# Reading a nanobody interface with a DUF2958 protein

Our target was a DUF2958 domain-containing protein from unclassified Bacteroidota: MKLISSEIQKRFREIGRQDVPNPIVVAKFFNPCGPGTWYATEYDETNQICFGYVTGLGYDEWGDFSIKELEALKCPPLGLPIERDLYTSERTITQHCPELKEEIERRQELRAIEFQQKQTRDQELDR

Our starting design was a nanobody: QVQLQESGGGLVQAGGSLRLSCAASGNDIKDLTMGWYRQAPGKEREFVAAIKFGDRTKYADSVKGRFTISRDNAKNTVYLQMNSLKPEDTAVYYCASLLAGYWGQGTQVTVSS

The site combined strands carrying target W38, Y59, E61 and D64 to S66, a helical stretch around E69, and loops bearing L57 and L73 to P76. Numbering runs sequentially along each chain, without an antibody scheme. All the structures and outcomes you will meet were computed, and none was measured. At each step, a script made changes to the best nanobody so far, the incumbent.

## The binder's loops at the site

We began with T33S+K52W+L99Q, a large predicted loss. In the incumbent, T33 hydrogen-bonded to target E69, K52 formed a salt bridge with target E61, and L99 lay against target N31, W38 and L73. The variant could not be placed reliably, and we cannot single out a culprit.

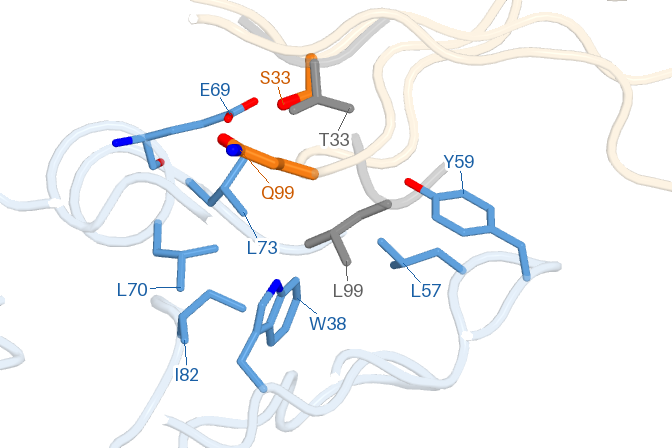
L99Q and T33S laid onto the earlier pose near target W38, E69 and L73, with old side chains gray, new ones orange and target residues blue. Only one of the repeated predictions is pictured each time, with dashes for its possible hydrogen bonds; the discussion ignores those that don't recur across predictions.

D31I, in CDR1, was predicted to impair binding severely. Aspartate and isoleucine alike only grazed target E69, so the contacts leave this result unexplained.

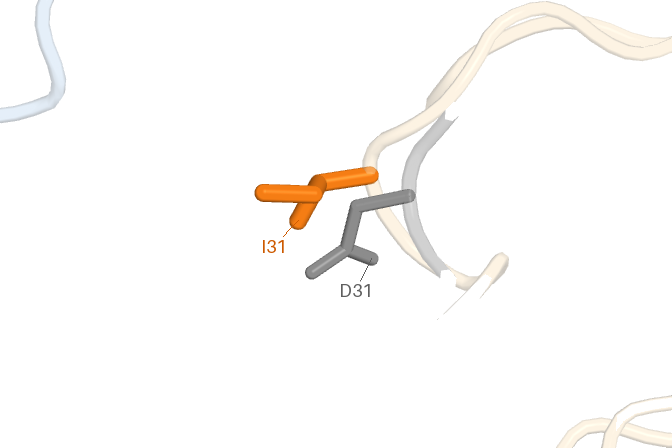
D31I, with no target residue near enough to be drawn.

With L32V+R56N+L98F, the nanobody was expected to be a much weaker binder. L32 had rested on target E69, R56 had paired with target D64, and L98 had nestled among target W38, L57, E69 and L73. No dependable pose emerged, though lost charge and altered shape were both plausible causes.

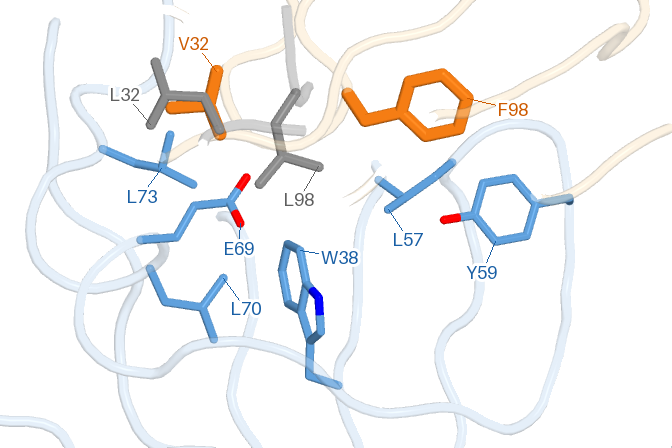
L98F and L32V among target W38, L57, E69 and L73.

L32Y+A50V+K52V also brought a large predicted loss, and an uncertain pose. It enlarged the side chains facing target E69 and Y59 and removed the lysine that paired with target E61. Crowding or the missing charge might have been responsible.

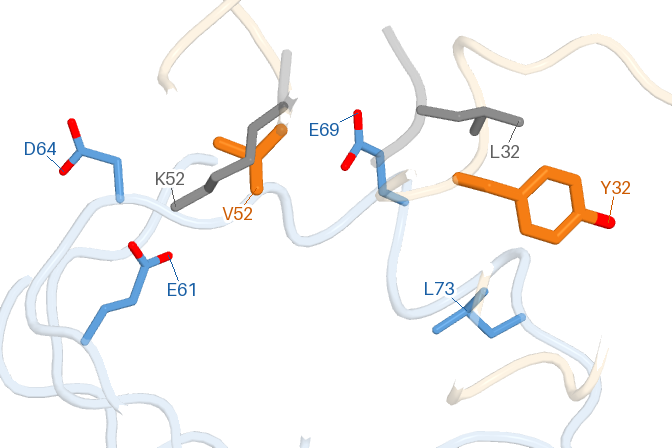
L32Y and K52V with target E61, D64, E69 and L73.

## CDR2 and the target's strands

F53I alone made the nanobody far less likely to bind, by the model. The ring of F53 had lain across target I49, D64, F65 and S66, and without it the pose was unresolved. Perhaps a branched side chain could not cover this patch as a flat ring did.

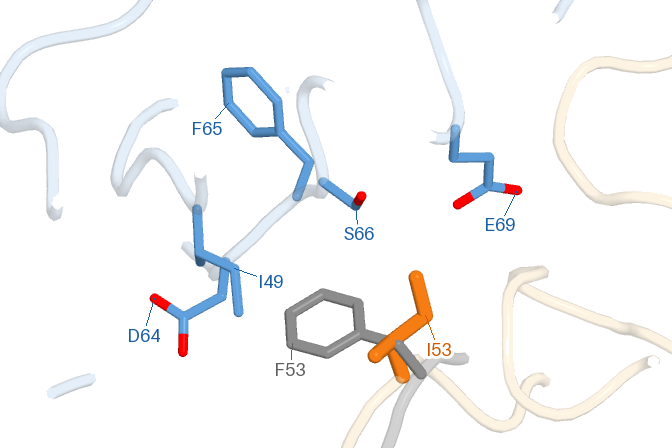
F53I beside target I49, D64, F65 and S66.

The single change K52N was predicted to be very harmful, again leaving no trustworthy pose. Lysine had reached both the carboxylate of target E61 and the backbone of target D64. Asparagine is shorter and neutral, so I infer that reach, charge or both mattered on this acidic surface.

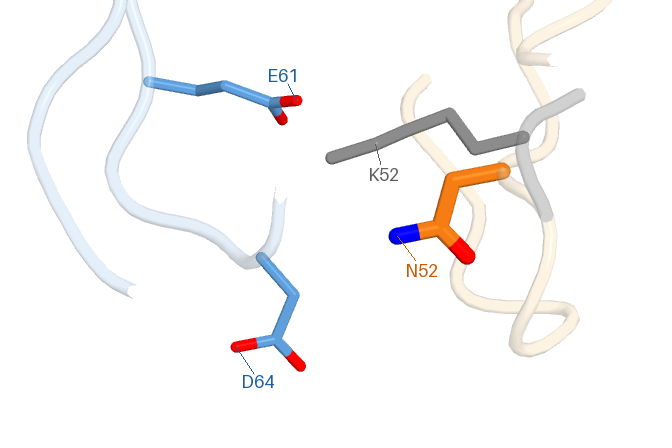
K52N next to target E61 and D64.

For K30L+T33P+F53P, the predicted loss was large and the placement uncertain. K30 had made no lasting contact, but the prolines replaced the ring on the target's strands and the threonine bonded to target E69. Proline has neither a hydroxyl nor a backbone NH, which may have hurt at position 33.

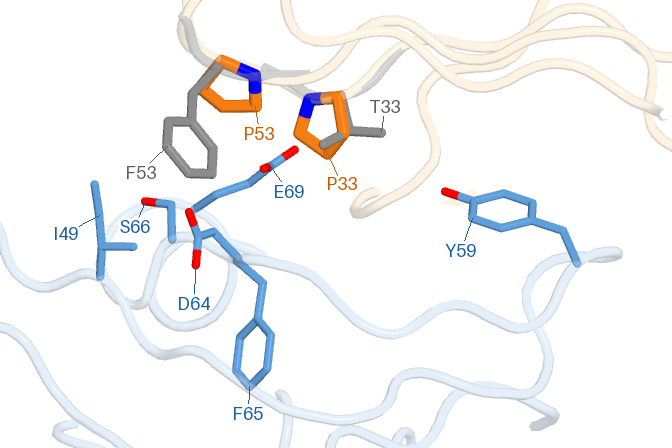
F53P and T33P laid onto the earlier pose, with target I49, F65, S66 and E69.

T33S+F53P+L98I was predicted to impair binding. Serine kept the hydrogen bonds to target E69, as a hydroxyl side chain can. P53, however, left the strand patch for target E69, while I98 held on to target L57 but let go of W38, E69 and L73. Binder L32 also slipped off target E69, and L99 off target N31, so thinner packing was a likely cause.

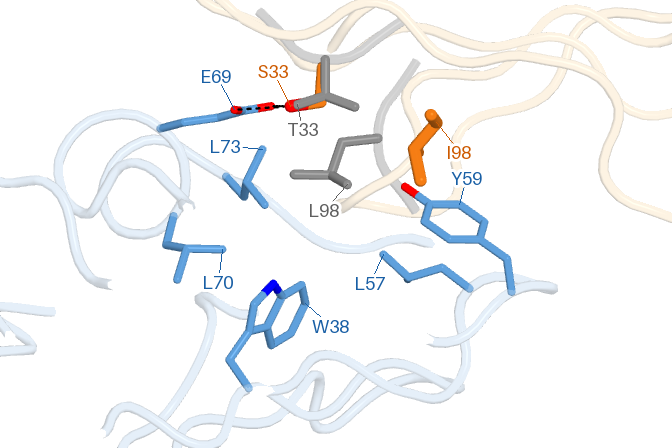
L98I and T33S with target W38, L57, E69 and L73.

## CDR3 and its neighbours

R56N+L99A+G101L was expected to be a weaker binder. N56 gave up the salt bridge to target D64, and A99 merely brushed target L57 where leucine had covered N31, W38 and L73. L101 gained packing against target L73 and P76, apparently too little to compensate.

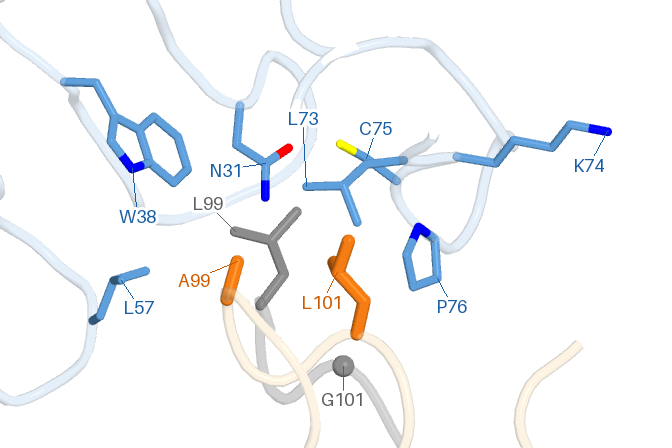
L99A and G101L near target W38, L57, L73 and P76.

Back in CDR2, F53L produced a large predicted loss. As with isoleucine, no reliable pose remained once the ring left target I49 and D64 to S66. Hydrophobicity alone seemed insufficient there.

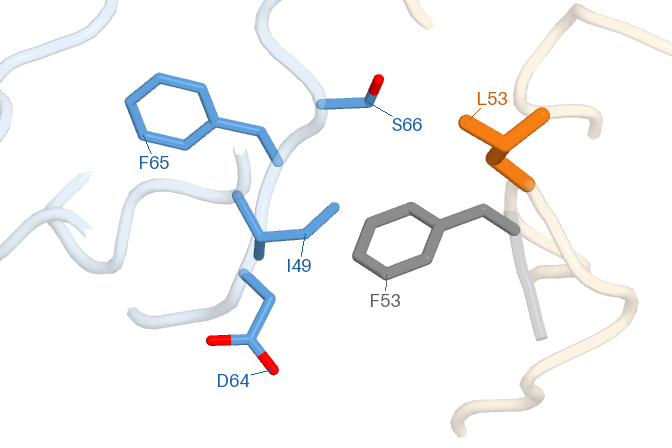
F53L facing target I49, D64, F65 and S66.

D31Q+L32I+L99V was less likely to bind, by the model. Positions 31 and 32 met target E69 much as before. The shorter V99 kept target W38 and L73 but lost N31, and binder L98 parted from target L57, suggesting that CDR3 filled its space less well.

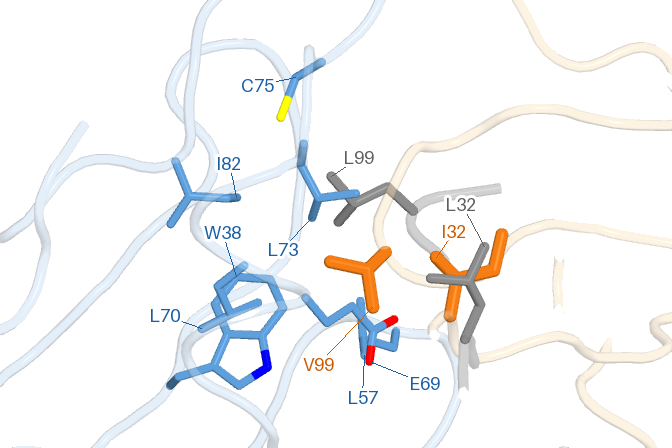
L99V and L32I near target W38, E69 and L73.

D31I+L99Y+A100G gave a large predicted gain and became the incumbent. Where leucine had touched target N31, W38 and L73, Y99 spread across W38, L57, F65, E69 and L70, a largely nonpolar pocket well suited to an aromatic ring. G100 newly skimmed target L73, C75 and P76, while I31 only brushed target E69 and A72.

The neighbours shifted too. Binder L98 traded target L57 and E69 for Y59, L32 loosened from target E69, and Y102 gained a hydrogen bond to the backbone of target K74. Since D31I alone had fared badly, I suspect the CDR3 pair, with glycine perhaps letting the loop settle, but neither change was tested alone.

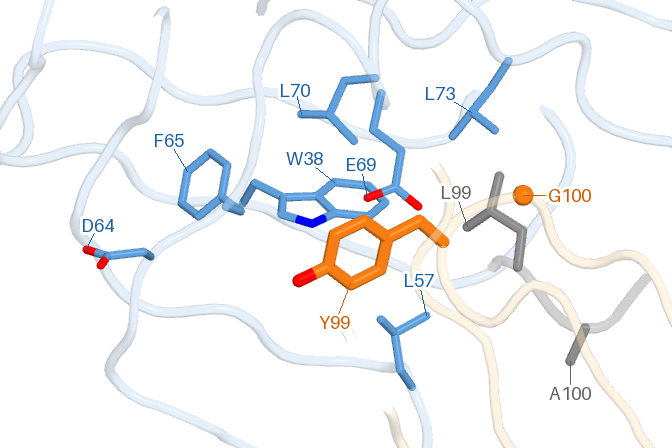
L99Y and A100G with target W38, L57, F65, E69 and L70.

## The helix edge and the strand face

On this new background, L32W was predicted to be harmless, with no clear benefit, and the incumbent stayed. Tryptophan pressed against target E69 and L73, which leucine had only grazed. Notice that more contact did not mean a better design.

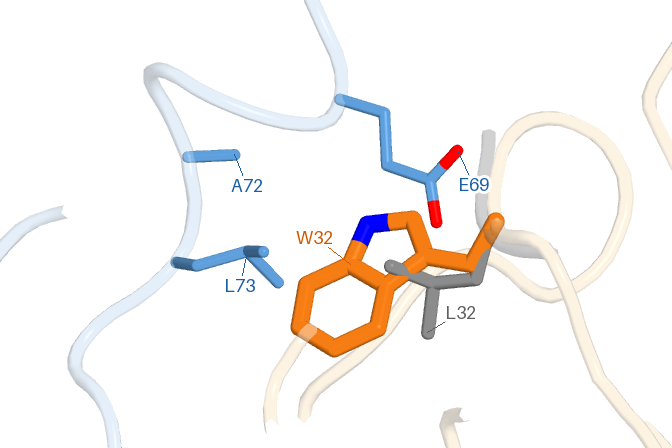
L32W beside target E69, A72 and L73.

I31V+L32W+F53T came out as a predicted loss. W32 again leaned on target E69 and L73, and V31 stayed marginal, but T53 kept no hold on the strand patch. Because L32W alone had been neutral, the missing ring was the likeliest explanation.

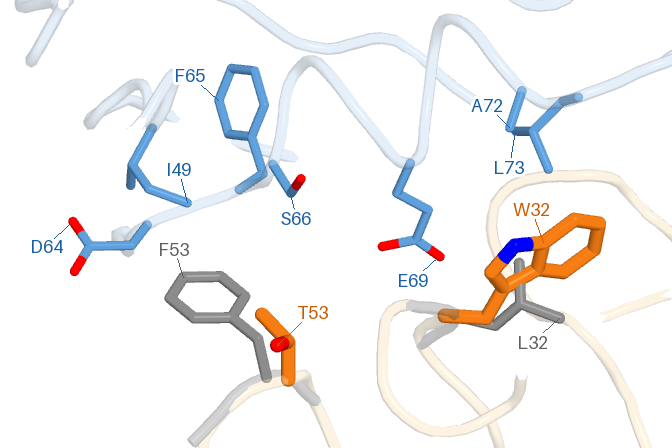
F53T and L32W with target I49, F65, E69 and L73.

The CDR2 set F53N+R56N+K58F was predicted to be harmful. Neither asparagine held a stable contact, so the ring's packing and the salt bridge to target D64 disappeared together. F58 lay against target E61 instead of Y59, and binder K52 also packed against E61, seemingly a poor exchange.

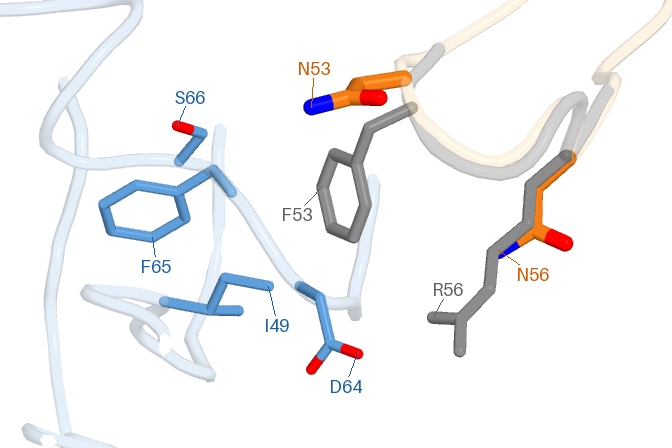
F53N and R56N opposite target I49, D64, F65 and S66.

L98I was predicted to improve binding, and it joined the incumbent. Leucine had rested on target Y59, whereas isoleucine kept that contact and added L57. With Y99 alongside, branching nearer the backbone probably fitted this nonpolar surface better. The same change had appeared in a losing combination earlier, with different neighbours.

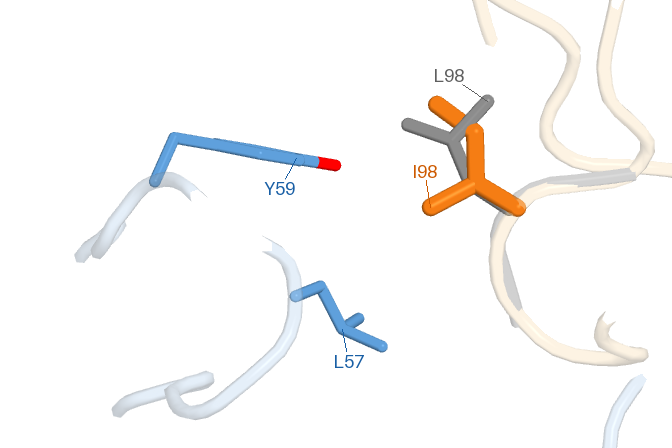
L98I against target L57 and Y59.

K52N+F53M+K58Y was expected to be a far weaker binder. N52 still hydrogen-bonded to target E61, but lost the salt bridge and the bond to the target D64 backbone. M53 retained only target I49 and S66. Y58 spanned target Y59 and E61, and binder L32, F47 and A50 gained packing, yet none of this appeared to make up for the weakened anchors.

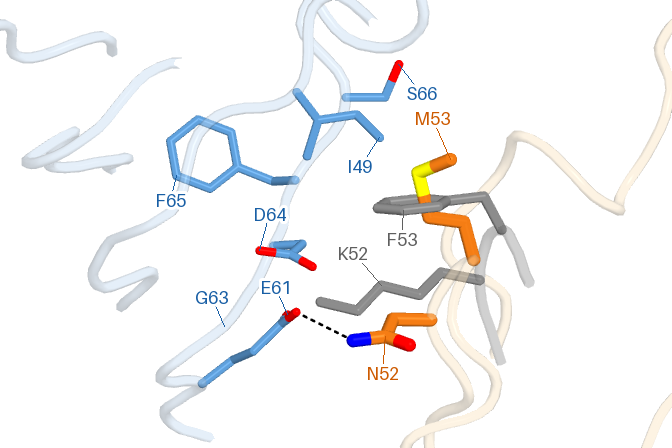
F53M and K52N with target I49, E61, D64 and S66.

I31D+F53P+G101D was predicted to leave binding about unchanged, and was not kept. Position 31 still only grazed target E69, and P53 abandoned the strand patch. D101 settled against target P35 and P76, where glycine had only skimmed P76. That contact may have offset the lost ring, but the changes cannot be separated.

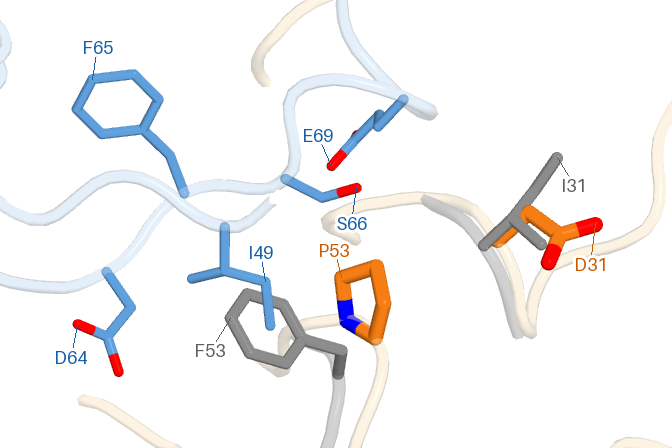
F53P and I31D with target I49, F65, S66 and E69.

## The whole interface

The best design carried D31I+L98I+L99Y+A100G, with a confidently modelled interface and a large predicted gain over the start: QVQLQESGGGLVQAGGSLRLSCAASGNDIKILTMGWYRQAPGKEREFVAAIKFGDRTKYADSVKGRFTISRDNAKNTVYLQMNSLKPEDTAVYYCASIYGGYWGQGTQVTVSS

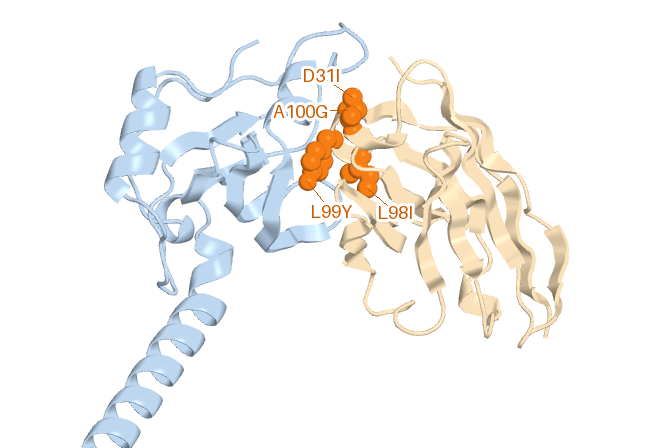
The final complex, with the target pale blue, the binder pale orange and side chains differing from the start as orange spheres.

So what did this target want? The predictions favored filling its nonpolar surface with CDR3: tyrosine at 99 against target W38, L57, F65 and L70, glycine beside it at 100, and isoleucine at 98 on target L57 and Y59. Only the isoleucine's benefit was shown in isolation. Every variant with a smaller or nonaromatic polar residue at 99 ranked lower, though each carried other changes.

They also favored long, positive side chains facing the acidic strands, with K52 on target E61 and, less certainly, R56 on target D64. Phenylalanine was preferred at 53, although one combination tolerated its loss. The hydroxyl of T33 bonded to target E69, while binder Y37 and Y102 bonded to the target backbone at L57 and K74.

Above all, the predictions argued against neutralizing K52 or simply swapping the ring of F53 for an aliphatic chain. Extra bulk at 32 earned nothing, and isoleucine at 31, though carried forward, showed no benefit of its own.